Substitutions in a minibinder against an HTH hxlR-type protein

The target was an HTH hxlR-type domain-containing protein from Xanthomonadales.

Target sequence: MKRVSYADMPCPVAQALERVGEWWSLLILRECFQGTRRFADFERRLGIAKNILSSRLKRLVEVGILERRPAKDDPRQIEYRLTECGKDLAPVLIALAQWGDRWIYGGKSPVRFVNRHSGVPLAAVGLFDAAGEPLALRDLAMRACDEPPA

Starting binder sequence: GDEEFFEDLAALIDEFVRENFEGREGWPLPDDDEDDDETDRNQRALNRLFDRVERRLDRFLADGGTEEAYEDLAERARDYIWLEPLEHGNAREQ

The predicted pose of the binder on its target:
């Protein structure tokens, strides 16, 4: 059941889910971040049915997260590549992976994220104000913006 | 049995990963232009690994394995390739 105020003020989480909320969509994006670019490679590595993969890739292109690009070695082949909008989903995937590591793998996930130059592990995702000070969850509030979007 | 087959398949995967993927840092892609050739090499190597794995799975069927067991082994192999051999290879070398 939707509230009337919700329909008048779009929920950013709901809008994100309209784009990436389907089961395979985030796993397809995970593959993109690892360099998977071609339909047959997505299909093979995920074990996803072709009709589902086609539908998900089409949607991700339509919403601007992926773009189609001809391959350099064969211009008849289509590669799916992350846009800048799509690349901005990396922190979301990392936060999801960190949550899964902690609560499902008990801190023993088969993968870890590090600074590629120093080898220093990525810190846990946290809440910080604009001054960089950490916030506890109870210190966070959501407030309506005083100025409407342009 | 099916478990002995998977153990042999996992050993093949581990050896291939050690020989072909050592030192990879893959997520997120560092730079499209500089990493296109390296990414292409990694993707070709990954496709060669899948070719080898799939040939072994085809032999499993030819030797009397069931289609249900084939699909289960294929799923386990995909998970193993993505998650376990890269972690095990990196951890052993560190």

All structures and outcomes below were computed predictions, and none was measured at the bench.

1. E54R reversed the charge of Glu54, in the binder's second helix, which had formed a salt bridge with target Arg44. As a result, much of the predicted affinity was lost, and the starting design remained the parent. The variant could not be placed reliably on the target. The likely cause was that an attractive pair had become two positive side chains facing each other.

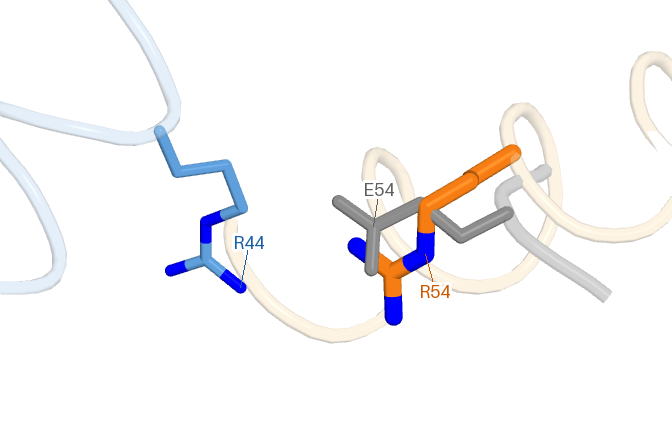
E54R beside target Arg44, with the old side chain in gray, the new one in orange and the target residue in blue. The close-ups each come from a single predicted structure, whose polar contacts are dashed; the description keeps to bonds found in a majority of the models.

2. L83M replaced a leucine in the binder's third helix that had rested against target Pro110. The variant showed greatly reduced predicted binding and was discarded. No dependable bound arrangement emerged. Methionine is also hydrophobic, so the shorter, branched shape of leucine may have been what suited this spot.

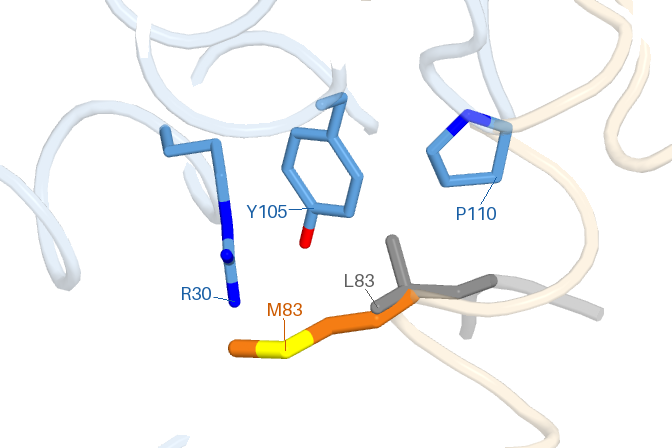
L83M laid onto the parent's pose, with target Arg30, Tyr105 and Pro110.

3. R78D put a short acidic residue in place of third-helix Arg78, which had lain against target Arg45 and Gly47. Given this substitution, computed binding dropped sharply, and the parent was kept. The binder's position became uncertain. Although aspartate might seem a natural partner for target Arg45, the reach and packing surface of arginine apparently mattered more than an opposite charge.

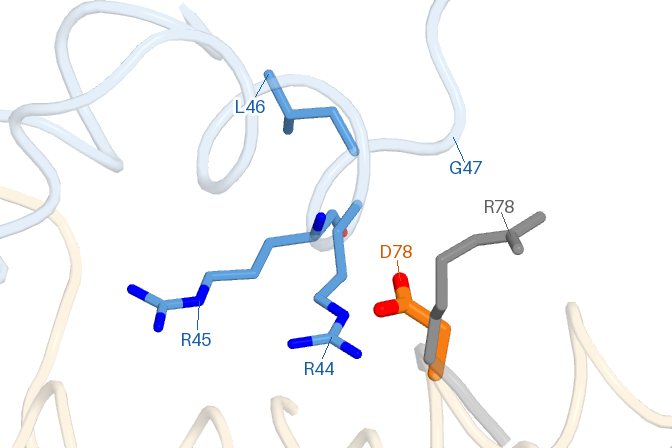
R78D superimposed on the parent's pose, near target Arg44, Arg45, Leu46 and Gly47.

4. T39V and F50Y were made together in the second helix, where Thr39 had grazed target Gly35 and Arg37 and Phe50 had packed against target Arg44 and Arg45. With both, the binder was predicted to hold the target more firmly, and this variant became the parent. Val39 now leaned on target Arg37, while Tyr50 kept the partners of the phenylalanine. Aromatic rings generally pair well with arginine, and tyrosine preserved that chemistry. Either substitution, or both, could have supplied the gain.

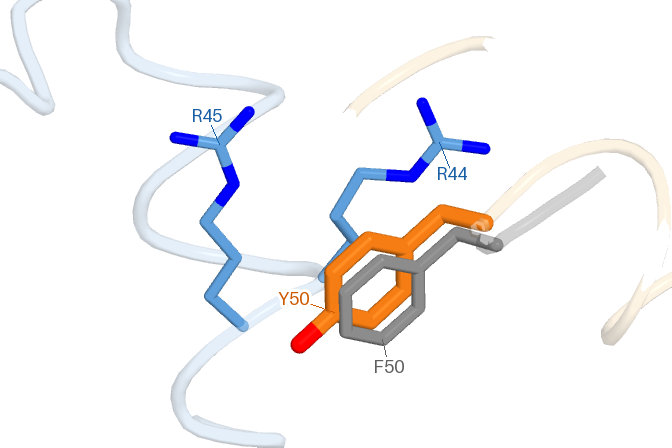
F50Y with target Arg44 and Arg45.

5. E54I exchanged the binder glutamate that paired with target Arg44 for a branched hydrophobic residue. The modelled association seemed to deteriorate, so the substitution was not retained. Ile54 still touched target Arg44 but could form no salt bridge, suggesting that packing alone was a poor replacement for the negative charge.

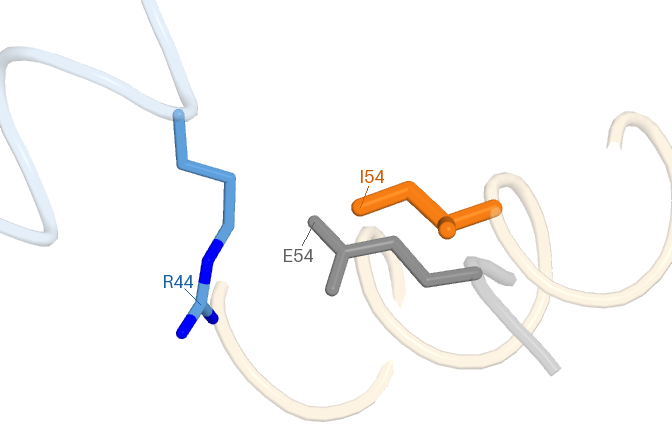
E54I next to target Arg44.

6. R78L placed leucine where binder Arg78 had contacted target Arg45 and Gly47. The variant gave a large loss of predicted affinity and was set aside. It had no well-defined placement on the target. A medium-sized hydrophobic side chain apparently could not stand in for arginine's length or its charged tip.

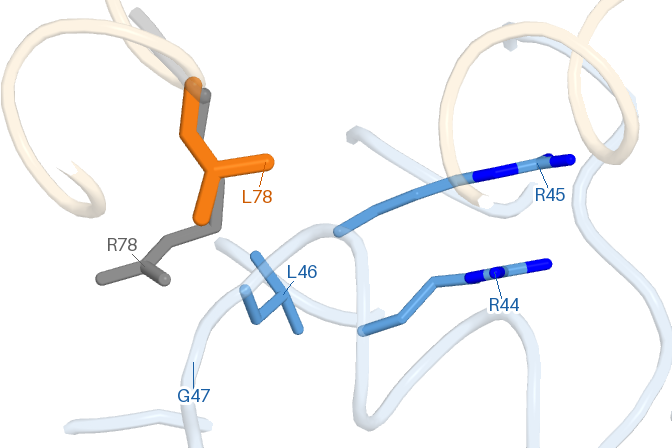
R78L overlaid on the parent's pose, with target Arg44, Arg45, Leu46 and Gly47.

7. Q43K altered second-helix Gln43, which had hydrogen-bonded to target Arg45 and the backbone of target Gln34 while resting on target Gly35. As a result, predicted affinity was largely lost, and the parent stood. No trustworthy complex was obtained. Lysine cannot accept a hydrogen bond as the glutamine amide can, and its charge was probably unwelcome beside target Arg45.

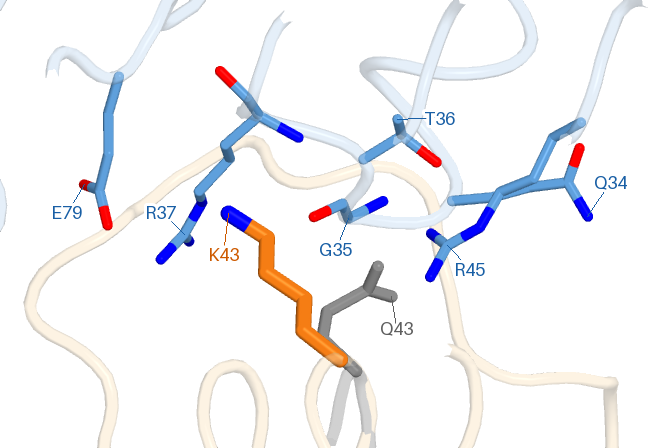
Q43K laid onto the parent's pose, among target residues including Gln34, Gly35, Arg37 and Arg45.

8. D33S and E54I removed two binder carboxylates: loop residue Asp33, which had no consistent target contact, and Glu54, the partner of target Arg44. The variant showed far weaker predicted binding and was dropped. Its binding geometry was unresolved. E54I alone had cost less, which suggested that D33S added to the damage, though the parent's contacts did not explain how.

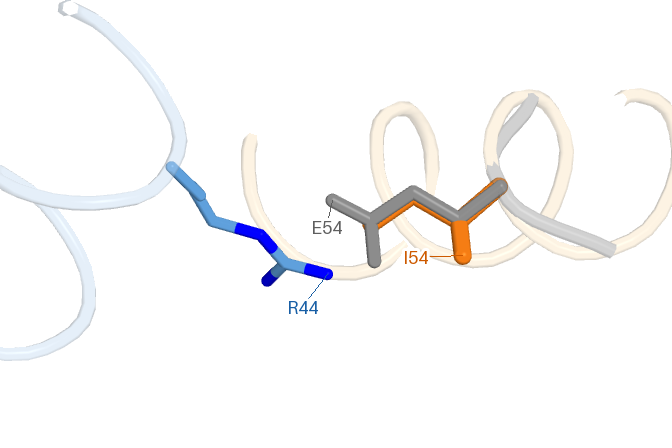
E54I from the double variant, laid onto the parent's pose beside target Arg44.

9. R78V and L86V shortened two third-helix side chains, of which Arg78 had met target Arg45 and Gly47, and Leu86 had met target Val111. Given the pair, computed binding fell steeply, and neither was carried forward. The variant found no reliable seat on the target. The earlier results at position 78 made the loss of arginine a plausible cause, but the effect of L86V could not be separated.

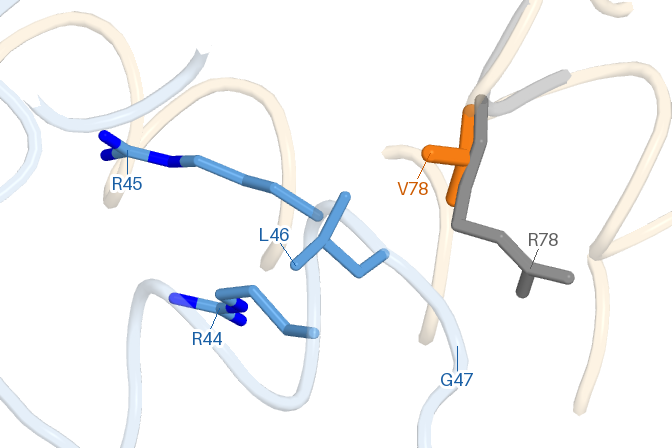
R78V superimposed on the parent's pose, near target Arg44, Arg45, Leu46 and Gly47.

10. P30K changed a binder loop proline that had sat against target Phe33 and Leu82. With it, the modelled binder held the target about as firmly, and the parent was retained. Lys30 lay against target Arg116, bringing like charges together. Binder Trp27 gained a backbone hydrogen bond to that arginine but left target Ile94, and binder Asn47 lost its hydrogen bond to target Arg44. These changes may have roughly cancelled.

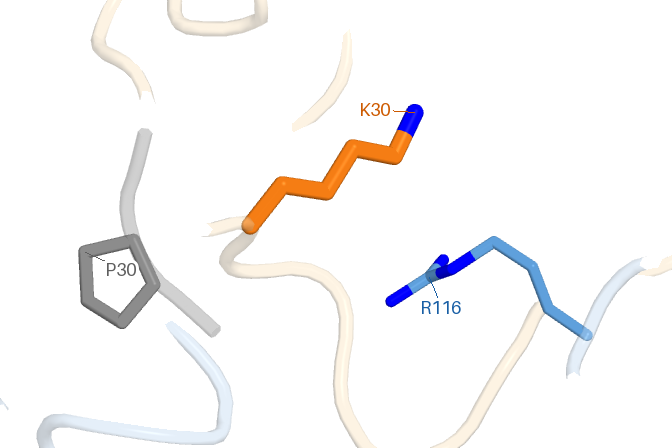
P30K near target Arg116, with the parent laid onto the variant's pose.

11. E87Q neutralized third-helix Glu87, which had made no persistent contact with the target. The predicted association seemed to improve, and the variant became the parent. Gln87 made no lasting contact either, but elsewhere binder Glu25 gained a salt bridge with target Arg116. The benefit was presumably indirect, since no contact at position 87 accounted for it.

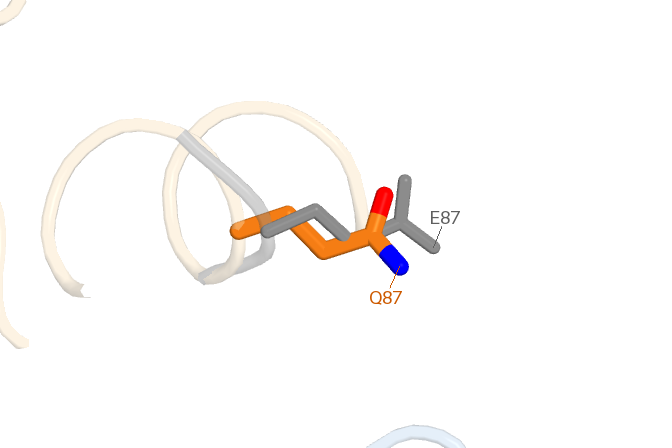
E87Q, with no target residue close enough to be drawn.

12. N47W and W82S were combined. Second-helix Asn47 had hydrogen-bonded to target Asp41, Arg44 and Arg45, while third-helix Trp82 had covered target Arg30, Gln34 and Val111 and hydrogen-bonded to that glutamine. The variant gave a large predicted affinity loss and was rejected. No credible docking remained. Crowding a polar site, stripping away a broad aromatic contact, or both could have been responsible.

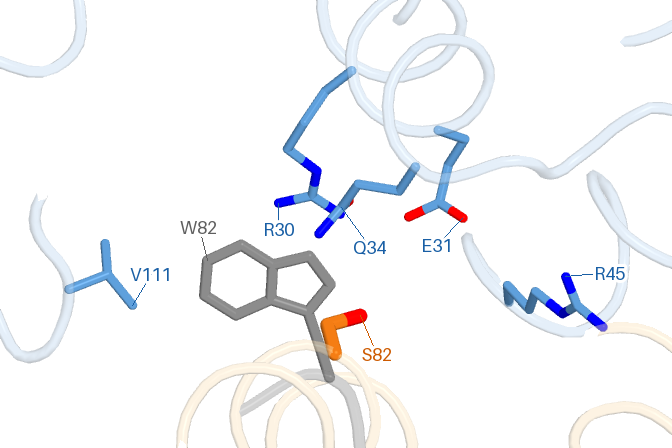
W82S overlaid on the parent's pose, with target Arg30, Glu31, Gln34, Arg45 and Val111.

13. W27S trimmed binder loop residue Trp27, which had nestled against target Phe33, Leu93 and Phe113 and made a backbone hydrogen bond to target Arg116. As a result, predicted affinity was lost, and the tryptophan was kept. Ser27 only brushed target Gln34, and binder Asn47 lost its hydrogen bond to target Arg44. Binder Pro28 and Glu38 gained contacts with target Arg116, as did binder Leu86 with target Val111, but these apparently did not make up for the missing hydrophobic packing.

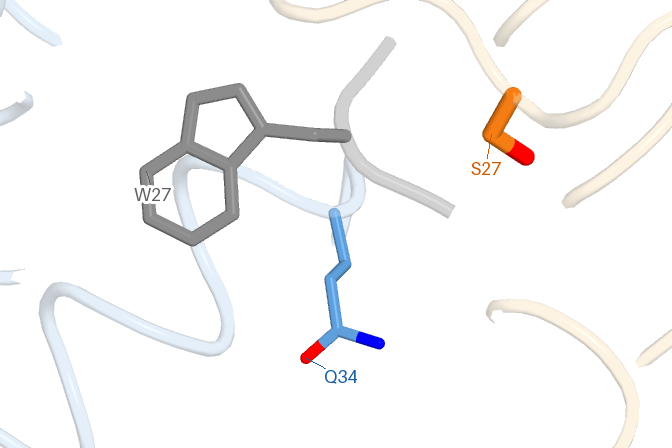
W27S near target Gln34, with the parent laid onto the variant's pose.

14. W82T replaced the binder tryptophan that spanned target Arg30, Gln34 and Val111. With it, the binder was predicted to hold the target less firmly, and the parent was unchanged. Thr82 made only glancing contact with target Arg30, Glu31 and Gln34. It was probably too small to reproduce either the ring's packing or its hydrogen bond to target Gln34.

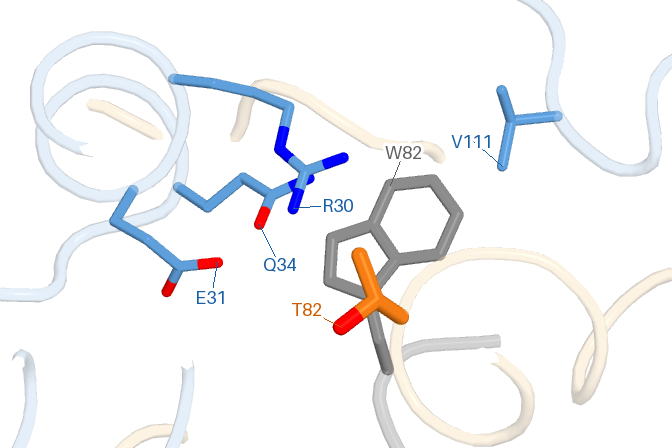
W82T with target Arg30, Glu31, Gln34 and Val111.

15. P30V changed binder Pro30, which in this parent had no stable target contact. Given the substitution, computed binding rose, and the variant became the parent. The binder shifted, and Val30 settled against target Phe33 and Gly35, forming a backbone-to-backbone hydrogen bond with that phenylalanine. Binder Trp27 left target Phe33, Leu93 and Phe113 and hydrogen-bonded to the backbone of target Gln34, while binder Pro28 met target Arg116 and binder Leu29 met target Phe113. Replacing proline frees a backbone NH, but lysine had done so in an earlier parent without benefit, so valine's compact hydrophobic side chain probably mattered too.

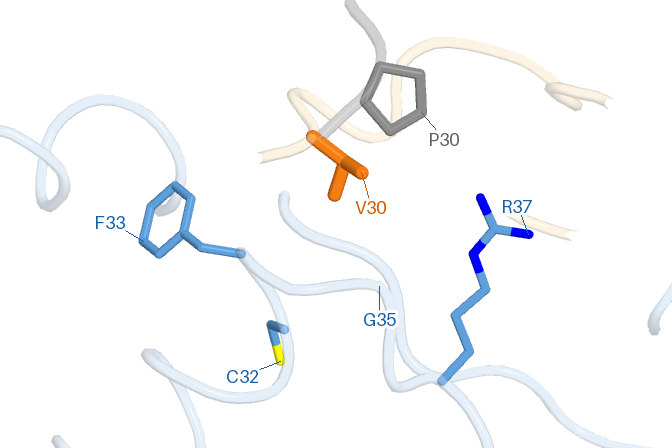
P30V with target Cys32, Phe33, Gly35 and Arg37.

16. R78H introduced histidine at binder Arg78, which still lay against target Arg45 and Gly47. The modelled binder held the target far less firmly, and arginine was retained. His78 only skimmed target Arg44. Also lost were the salt bridge from binder Asp32 to target Arg81, the hydrogen bond from binder Asn47 to target Arg44, and the packing of binder Trp82 against target Gln34. As every replacement tried here was shorter, arginine's reach may have helped seat the wider interface.

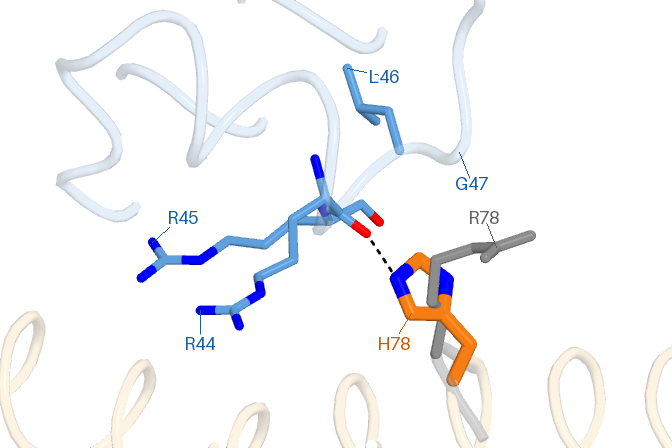
R78H near target Arg44, Arg45, Leu46 and Gly47.

17. E25Q and L29F both fell in the binder loop, where Glu25 now only grazed target Val114 and Arg116, and Leu29 rested on target Phe113. With both, the predicted association seemed to hold, and the parent was kept. Gln25 lightly touched target Arg116, while Phe29 reached target Phe33 as well as Phe113. The added aromatic contact either contributed little or was offset by E25Q.

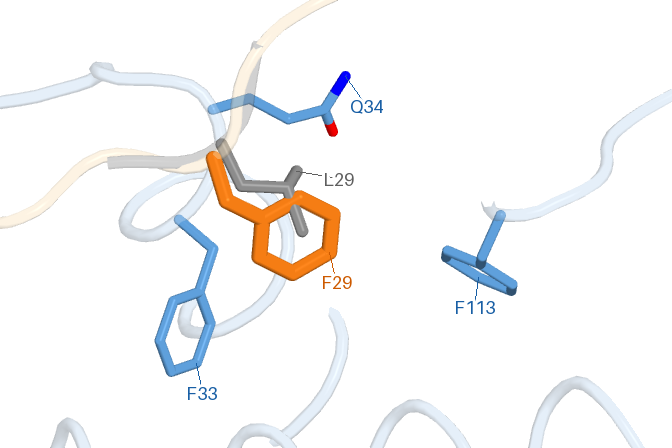
L29F with target Phe33, Gln34 and Phe113.

18. V39A shortened second-helix Val39, by now only in marginal contact with target Gly35 and Arg37. The variant was about at parity with the parent in predicted affinity and was not adopted. Ala39 made no regular contact with the target, suggesting that this position contributed little in the current pose.

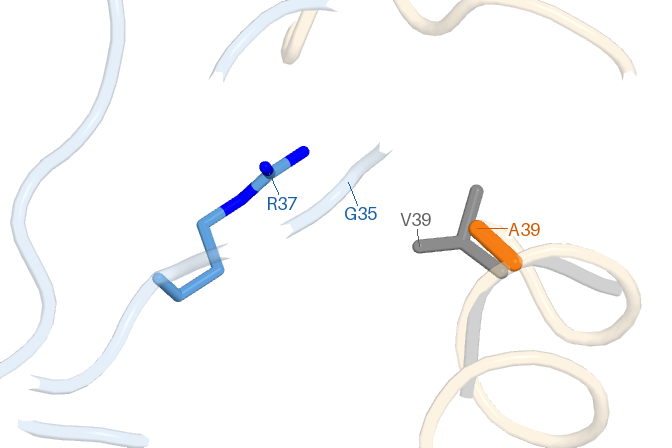
V39A beside target Gly35 and Arg37.

The best design was variant 15, which carried P30V, T39V, F50Y and E87Q. Its predicted binding was far better than that of the starting design, and its interface was modelled with confidence.

Final binder sequence: GDEEFFEDLAALIDEFVRENFEGREGWPLVDDDEDDDEVDRNQRALNRLYDRVERRLDRFLADGGTEEAYEDLAERARDYIWLEPLQHGNAREQ

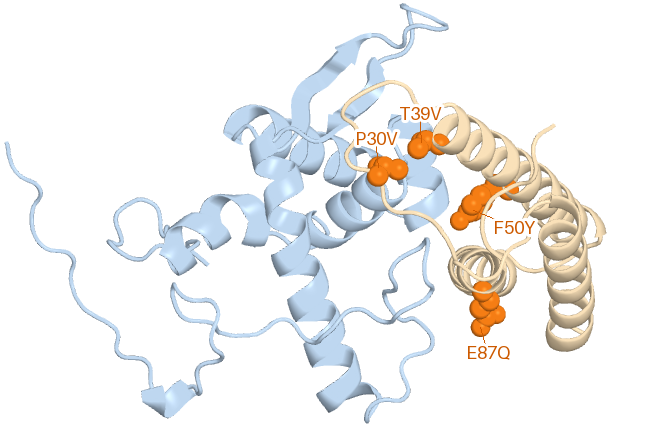
The whole final complex, with the target in pale blue, the binder in pale orange and the side chains that differ from the start as orange spheres.

Overall, the predictions favored a binder that met the target's Arg44 and Arg45 with acidic, amide and aromatic side chains. On the second helix, that meant carboxylates at Asp51 and Glu54, hydrogen-bonding amides at Gln43 and Asn47, and packing from Leu46 and Tyr50. Further binder acids at positions 32, 33, 35, 38 and 40 paired with target arginines and lysines, though none was tested alone. On the third helix, the predictions favored the long Arg78 against target Arg45 and Gly47, the broad Trp82 over target Arg30, Gln34 and Val111, and the branched Leu83 against target Pro110.

In the binder loop, they favored valine at position 30, pairing its backbone with target Phe33, and accepted leucine or phenylalanine at position 29 against target Phe113. Tryptophan was preferred to serine at position 27, at least before the loop shifted. The binder changes to avoid were a positive charge at 43 or 54, loss of the acid at 54, small side chains at 27 or 82, methionine at 83, and any of the tested replacements for Arg78, even an acid that appeared to complement the target's charge.